Point mutations in a nanobody against a Bacillales acyltransferase

The target is an acyltransferase from Bacillales, a member of a broad class of enzymes that transfer acyl groups, and the sequence shown may be only one of its domains. The binder is a nanobody of 115 residues, numbered here sequentially along the chain. Every structure and every binding effect described below comes from model predictions, and none of it is an experimental finding.

Target sequence: MNLKKLLPNFIKNKIKYYQLKKKAPEIVLSEGIYLEYVKNIKMDGYSFLGRGGYFHGGGGLHIKTGVCIGPKVTILTENHNYDSDDLKEVPFDDVMIKKPVLIEENVWIGYGSIILPGVSIGEGSVIAAGSVVTKDVPPCAVVGGNPARVIKHRNEKLYYQLKEEGKVHR

Starting nanobody sequence: QVQLVESGGALVQPGGSLRLSCAASGFTSPPKYMRWYRQAPGKEREWVAGMDPSVDWKSYEDSVKGRFTISRDDARNTVYLQMNSLKPEDTAVYYCNVVSTESYWGQGTQVTVSS

Co-folded model of the target and the binder:
């Protein structure tokens, strides 16, 4: 019998929090985050992870330093195979398609956003609240909507000036 | 001093190919990000492609995905942009951008796609 199956969910989640915090001791990890495949989640330095999110590491998830993730953000790194030429079942077959997610330095992901498998979010970008990110996000872009599109770019010169001076929010 | 020197821009016909090069020198810290941007007449400069060599990751603006390939020659400290299936809307000045402790830019190289 697998004794982990008998544990309350809050205990199972605390074990995953410990595992992630051990490998990434500088992070701020809020309550209510559901983590999957923590062994495949890599974090470089300080980041803030907001409450109530879902972070799937099965396809690989890499979060660089200075990232701020708002509450209820979902990050997916796999999808069902539903549309290949050799599809065996509907609405999808038993194949899982795994694609990693990369979140670069000093990214802010707004409340309730969903990040789809296989995308990179360029340094210094802002993901507006409630966005569904389906494609790579340019550096210093502000994107929003479903699917998310570039709304504007932040002041790139000022961003890099502040980054060089070490003026990063914690 | 950090210097970025782009080359390879040319006039080509639609459907043609070009390879842009960006020779980098003078860095005291390893590059964190390497990117290509472009600026068409009357438009703002836009990101085209990027790479993060620490994780062997390459990313692309949607309109160039599948046609353009960013790469690096570690031995020559040079970043490339292979551009295939060129279209008139790819006409622009292409800029190399390399980020280490600061963000550095090259002078640009002109790509013109016209029949």
């Amino acid at each position: 019998m697998n004794l982990k199956k008998l544990l309350p969910n809050f205990i199972k989640n605390k074990i995953k929090y410990y595992q992630l915090k051990k490998k990434a001791p500088e992070i701020v990890l809020s309550e209510g985050i559901y983590l999957e495949y923590v062994k495949n989640i890599k974090m470089d330095g300080y980041s803030f992870l907001g409450r109530g999110g879902y972070f799937h590491g099965g396809g690989g998830l890499h979060i660089k330093t200075g990232v701020c993730i708002g509450p209820k953000v979902t990050i997916l790194t796999e999808n069902h195979n539903y549309d290949s030429d050799d599809l065996k079942e509907v609405p999808f077959d038993d194949v899982m398609i795994k694609k990693p997610v990369l979140i670069e330095e000093n990214v802010w992901i707004g409340y309730g956003s969903i990040i789809l498998p296989g995308v990179s979010i360029g340094e210094g970008s802002v993901i507006a609240a409630g966005s569904v990110v389906t494609k790579d996000v340019p550096p210093c872009a502000v994107v929003g909507g479903n699917p998310a599109r570039v709304i504007k770019h932040r002041n790139e010169k000022l961003y890099y000036q502040l980054k060089e001076e070490g003026k990063v929010h914690r | 001093q950090v210097q970025l020197v782009e080359s390879g821009g040319a006039l080509v016909q639609p459907g043609g190919s070009l390879r842009l090069s960006c020779a980098a020198s003078g860095f005291t810290s390893p590059p964190k990000y390497m990117r290509w941007y472009r600026q068409a007449p009357g438009k703002e400069r836009e990101w085209v492609a990027g790479m993060d060599p620490s994780v062997d990751w390459k990313s692309y603006e949607d309109s160039v995905k599948g046609r353009f390939t960013i790469s690096r020659d570690d031995a020559r400290n040079t970043v490339y942009l292979q551009m295939n299936s060129l279209k008139p809307e790819d006409t622009a000045v292409y800029y190399c951008n390399v980020v280490s402790t600061e963000s550095y830019w090259g002078q640009g190289t002109q790509v013109t796609v016209s029949s």

In the modelled complex, all three binding loops and part of the framework of the nanobody meet the target. In the first loop, K32 forms a salt bridge with target E105, Y33 lies against E104, E105 and E123, and R35 pairs with E123, hydrogen-bonds to Y160 and rests on P139. In the second, D52 forms a salt bridge with target K64, W57 covers P100, V101, L102 and S120, and S59 touches D136. The framework adds W47 against P138 and P139, a backbone hydrogen bond from Y60 to D136, and a salt bridge between D62 and K135. The third loop places V99 and S103 against Y160, and E102 beside E164, a neighbor of the same charge. The target surface is thus a mixture of acidic and basic side chains around a few nonpolar patches.

The first mutant carries P53V, in the second loop. P53 has no steady contact with the target, although it follows the charged D52 directly. The mutation is predicted to stabilize the complex. V53 makes no steady contact either, so the interface does not explain the gain; an indirect effect on the loop is possible. P53V enters the parent sequence.

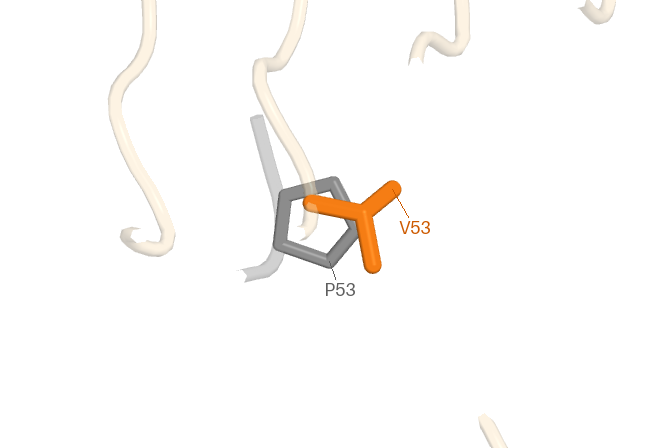
P53V, with the old side chain in gray and the new one in orange; no target residue, which would be blue, is close enough to be drawn. The close-ups each come from a single predicted structure, whose polar contacts are dashed; only those that persist from model to model count as bonds in the text.

The next mutation is K58N, between W57 and S59. K58 is a long, positively charged residue with no steady contact to the target. Its replacement by asparagine is predicted to stabilize the complex, and the mutant becomes the parent sequence. N58 itself touches nothing on the target. The one gain is elsewhere, where the binder's R35 now packs against target E123, and how position 58 would bring this about is not clear from the contacts.

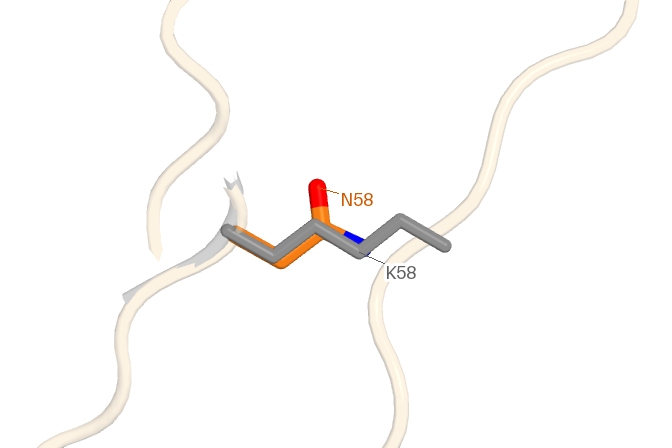
K58N in the second loop, with no target residue close enough to be drawn.

R35K tests the first loop. In the parent sequence, R35 forms a salt bridge with target E123, hydrogen-bonds to Y160 and packs against E123 and P139. The mutant is predicted to destabilize the complex strongly, and the model no longer places the binder with confidence. Lysine keeps the positive charge, so charge alone is probably not enough here; arginine's larger polar head group may suit the combination of partners better. The parent sequence is unchanged.

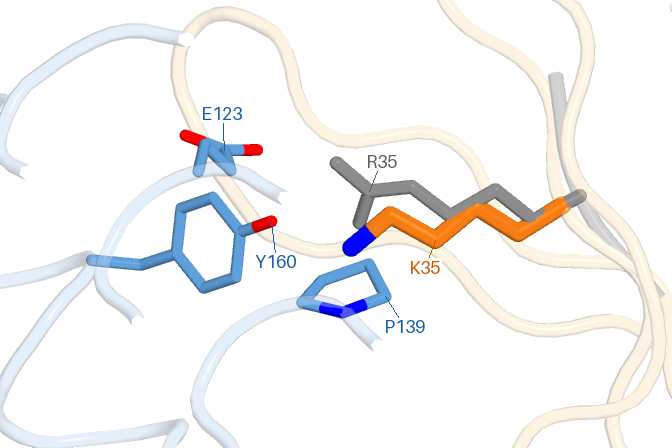
R35K laid onto the parent pose, near target residues E123, P139 and Y160.

In D52E, the acidic side chain in the second loop grows longer by one carbon. D52 forms a salt bridge with target K64 and packs against L102, while lying close to the like-charged E104. This small change is predicted to destabilize the complex strongly, and no reliable placement remains. Since the charge is the same, the likely difficulty is the extra length in a place shared with acidic E104. The mutation is not kept.

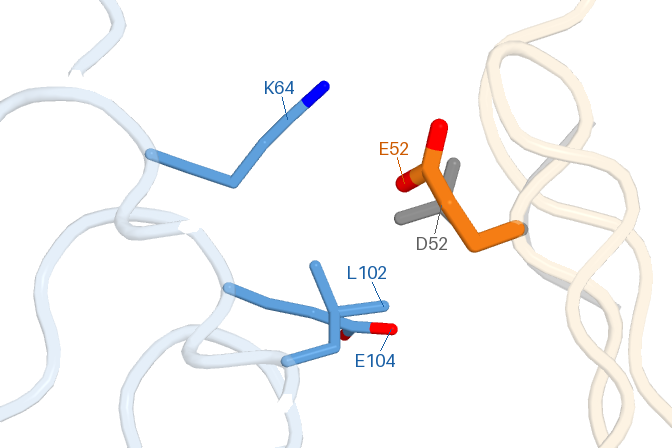
D52E, near target residues K64, L102 and E104.

D56G removes a charged side chain just before W57. D56 has no steady contact with the target. Even so, the mutant is predicted to destabilize the complex strongly, with the binding pose left uncertain. No lost contact accounts for this, but glycine is the most flexible residue, and it may loosen the loop that carries W57. The parent sequence keeps D56.

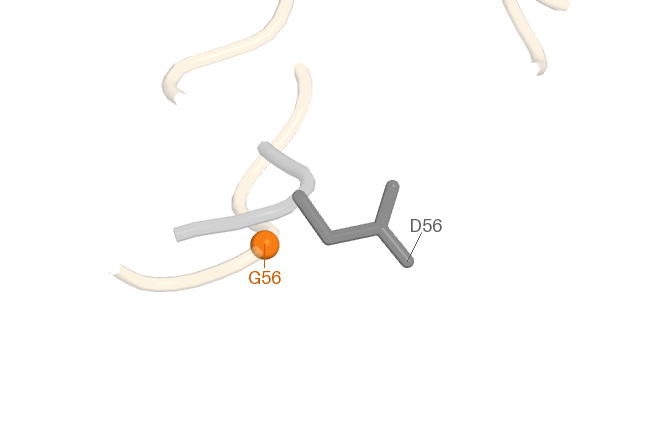
D56G in the second loop, with no target residue close enough to be drawn.

T101N moves to the third loop, where T101 only grazes target E164. The mutant is predicted to destabilize the complex strongly. N101 has no steady contact with the target, and the whole binder shifts in its modelled position. So slight a contact seems too little to explain the size of the loss; the bulkier, more polar asparagine may disturb the loop. The mutation is dropped.

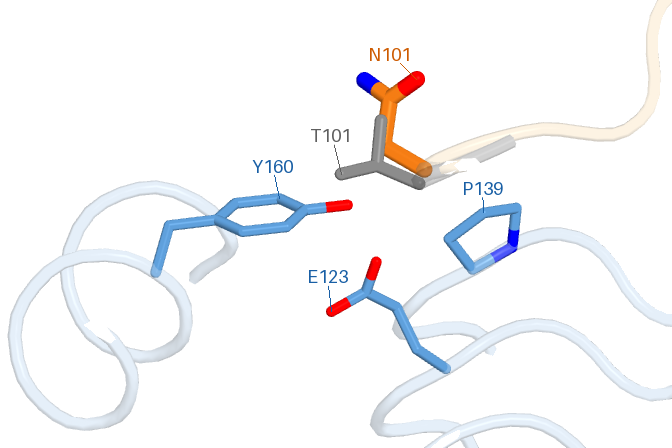
T101N, with the old binder laid onto the new pose, near target residues E123, P139 and Y160.

M34A shortens a side chain between Y33 and R35. M34 does not touch the target steadily. The mutation is predicted to stabilize the complex and is carried into the parent sequence. A34 makes no steady contact either, so the benefit is indirect at most; a smaller side chain may ease the packing within the nanobody, though the contacts cannot confirm it.

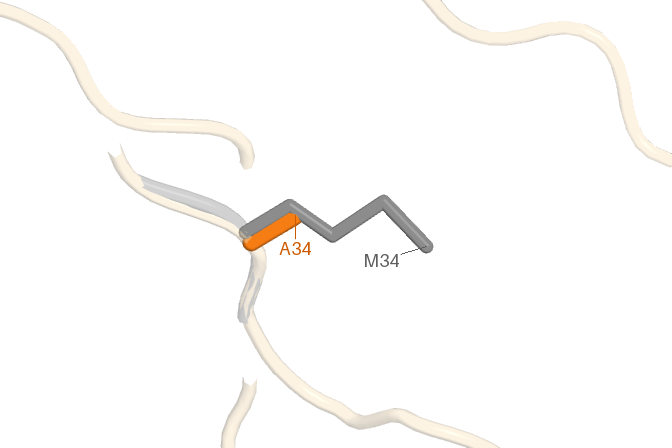
M34A in the first loop, with no target residue close enough to be drawn.

S103Q enlarges a small polar residue of the third loop that packs against target Y160. The mutant is predicted to leave the stability of the complex essentially unchanged. Q103 still packs against Y160, and the extra length seems to bring no useful new partner. The parent sequence stays as it was.

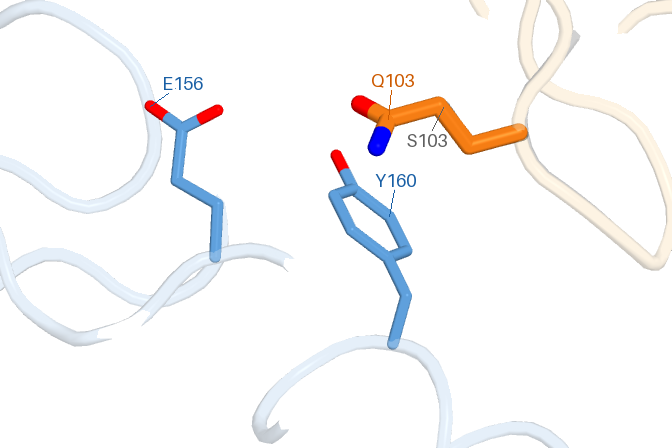
S103Q, near target residues E156 and Y160.

S59G strips the side chain from a residue that packs against target D136 at the edge of the second loop. The mutant is predicted to destabilize the complex strongly, and the model finds no dependable pose. Glycine cannot supply the side-chain contact with D136, and its flexibility may add to the harm. S59 remains.

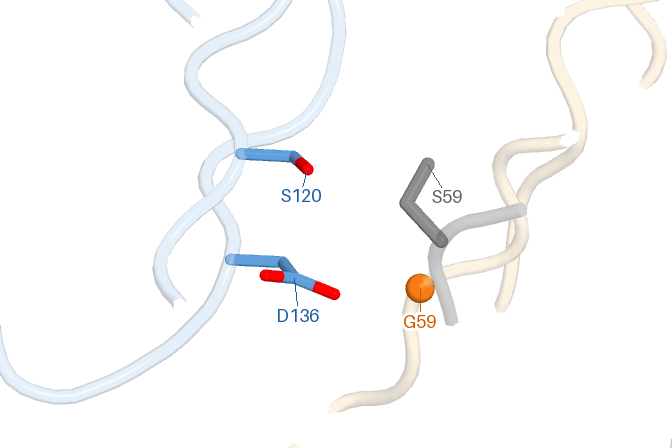
S59G, near target residues S120 and D136.

E102R reverses a charge in the third loop. E102 packs against target E164 although both are acidic, an arrangement that looks unfavorable on paper. The mutant is predicted to destabilize the complex, though less severely than S59G. R102 does form the expected salt bridge with E164 and still packs against it, so the contacts do not explain the loss. A better local pairing does not guarantee a better complex, and E102 is retained.

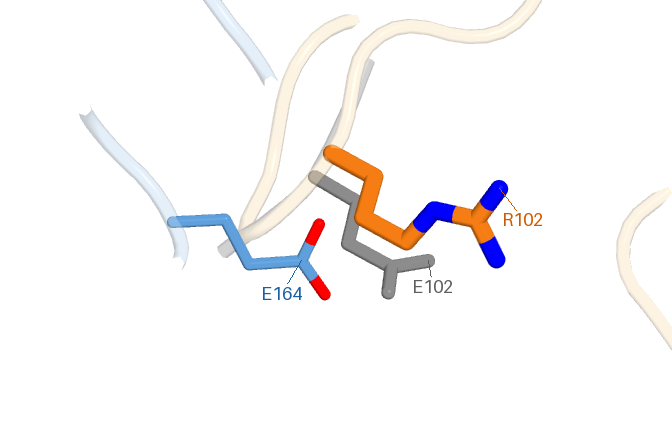
E102R, near target residue E164.

R35Y returns to the arginine that pairs with target E123, hydrogen-bonds to Y160 and packs against E123 and P139. The mutant is predicted to destabilize the complex strongly. Y35 keeps only the packing against P139. An uncharged aromatic ring cannot replace the salt bridge to E123, which is the probable reason for the loss. The parent sequence keeps R35.

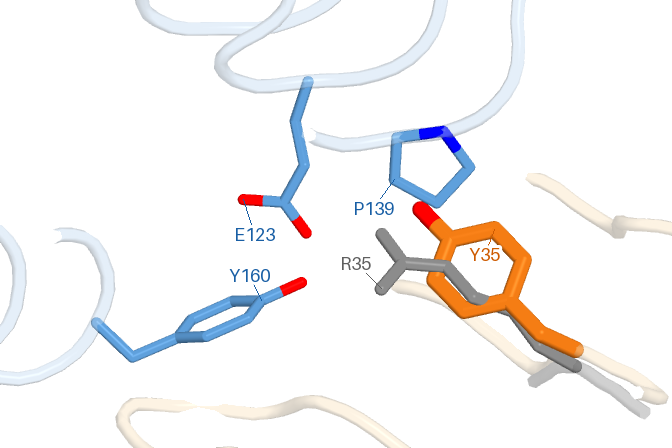
R35Y, near target residues E123, P139 and Y160.

S103A trims the hydroxyl group from the serine that lies against target Y160. The predicted stability of the complex is again about the same as that of the parent sequence. A103 maintains the contact with Y160, which suggests that the hydroxyl group contributes little. The mutation is not adopted.

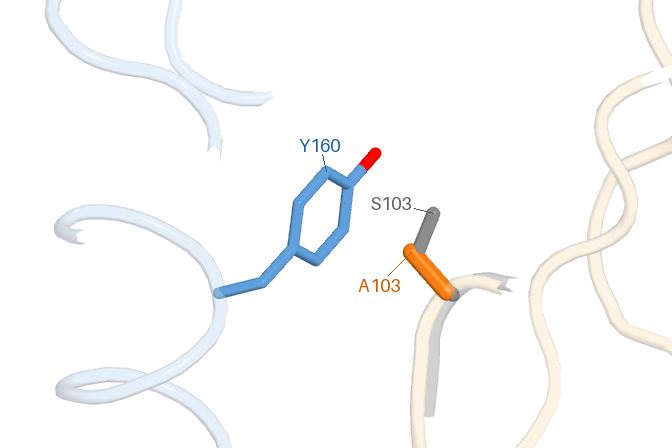
S103A, near target residue Y160.

S59P puts a rigid, nonpolar residue where S59 packs against target D136. The mutant is predicted to destabilize the complex strongly, and confidence in the pose is lost. Unlike glycine, proline has a side chain of some size, but it lacks serine's polarity and restricts the backbone, either of which could be at fault. Serine stays.

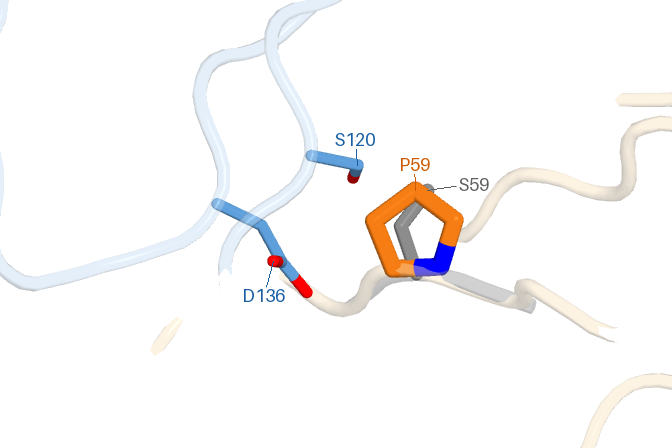
S59P laid onto the parent pose, near target residues S120 and D136.

R35F places a purely nonpolar ring at the position that holds the salt bridge to target E123, the hydrogen bond to Y160 and the packing on P139. The mutant is predicted to destabilize the complex strongly, without a trustworthy pose. Phenylalanine can neither pair with E123 nor hydrogen-bond through its side chain, which probably leaves polar partners unsatisfied. R35 is kept.

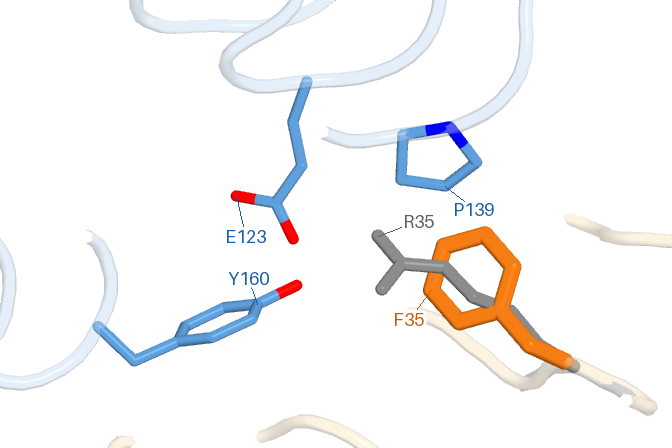
R35F laid onto the parent pose, near target residues E123, P139 and Y160.

W57N replaces the large aromatic residue of the second loop, which covers target residues P100, V101, L102 and S120. The mutant is predicted to destabilize the complex strongly, and the binder loses its confident placement. Asparagine is small and polar, so it likely cannot cover this largely nonpolar patch. W57 stays.

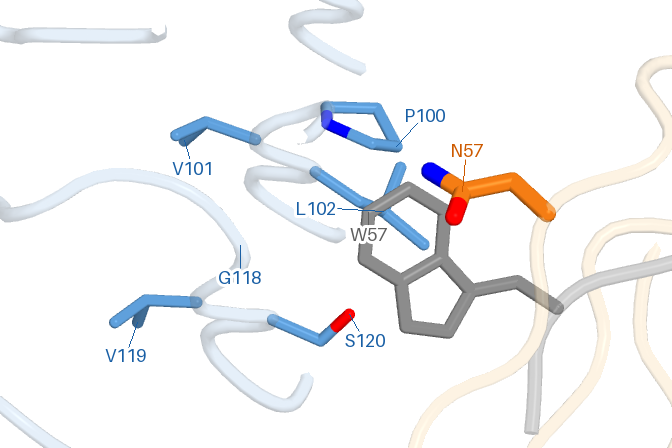
W57N, near target residues P100, V101, L102, G118, V119 and S120.

Y33Q exchanges an aromatic ring in the first loop for a flexible polar chain. Y33 packs against target E104 and E123. The mutant is predicted to destabilize the complex strongly, and its pose is no longer well defined. Glutamine can form hydrogen bonds but has no ring, so the broad aromatic surface is probably what matters. The parent sequence is unchanged.

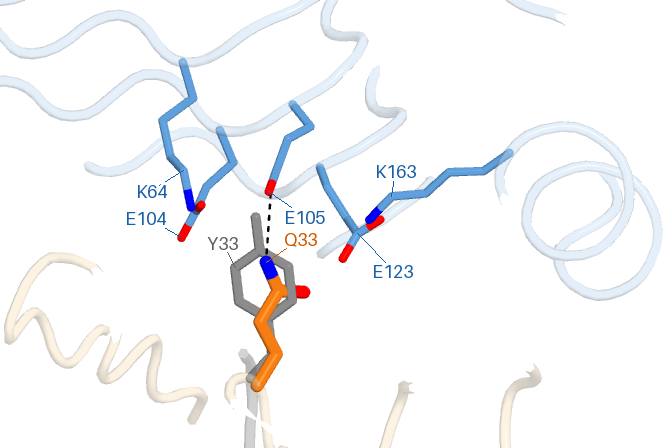
Y33Q, near target residues K64, E104, E105, E123 and K163.

D52R reverses the charge at the residue that pairs with target K64, packs against L102 and sits near E104. The mutant is predicted to destabilize the complex strongly, again with no confident pose. Arginine would bring a positive charge toward K64, likely replacing an attraction with a repulsion, and nearby E104 does not appear to compensate. D52 is retained.

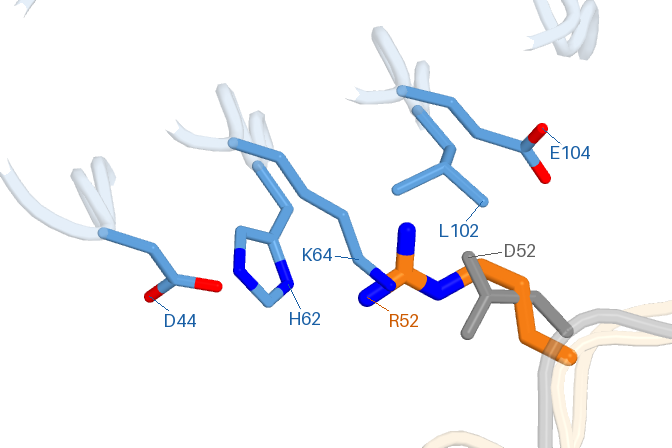
D52R laid onto the parent pose, near target residues D44, H62, K64, L102 and E104.

The best design is therefore the starting nanobody with P53V, K58N and M34A together. It is predicted to stabilize the complex by a large margin over the start. Its modelled interface also includes a hydrogen bond from S54 to target K64 and packing of V55 and D52 against L102, none of which appears in the starting model.

Final nanobody sequence: QVQLVESGGALVQPGGSLRLSCAASGFTSPPKYARWYRQAPGKEREWVAGMDVSVDWNSYEDSVKGRFTISRDDARNTVYLQMNSLKPEDTAVYYCNVVSTESYWGQGTQVTVSS

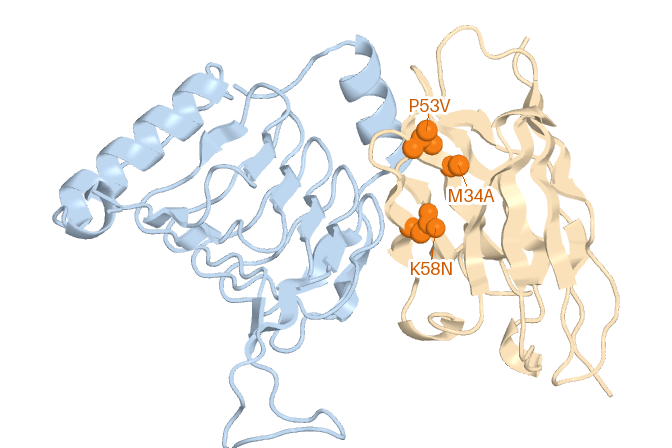
The whole final complex, with the target in pale blue, the binder in pale orange and the side chains that differ from the start as orange spheres.

For this target, the predictions favor a binder that keeps a few demanding positions intact. Position 35 calls for arginine, since lysine, tyrosine and phenylalanine all fail beside E123, Y160 and P139. Position 52 calls for a short acidic side chain facing K64; a longer acid or a basic residue is best avoided. Aromatic residues are favored at position 57, over the patch around L102, and at position 33, beside E104 and E123, though only one polar replacement was tried at each. Position 59 favors serine against D136, over both glycine and proline. In the third loop, position 103 tolerates serine, alanine or glutamine against Y160, while E102 and T101 are better left alone, for reasons the contacts do not settle. Residues that do not touch the target still matter: valine at 53, asparagine at 58 and alanine at 34 are each favored, whereas glycine at 56 is to be avoided.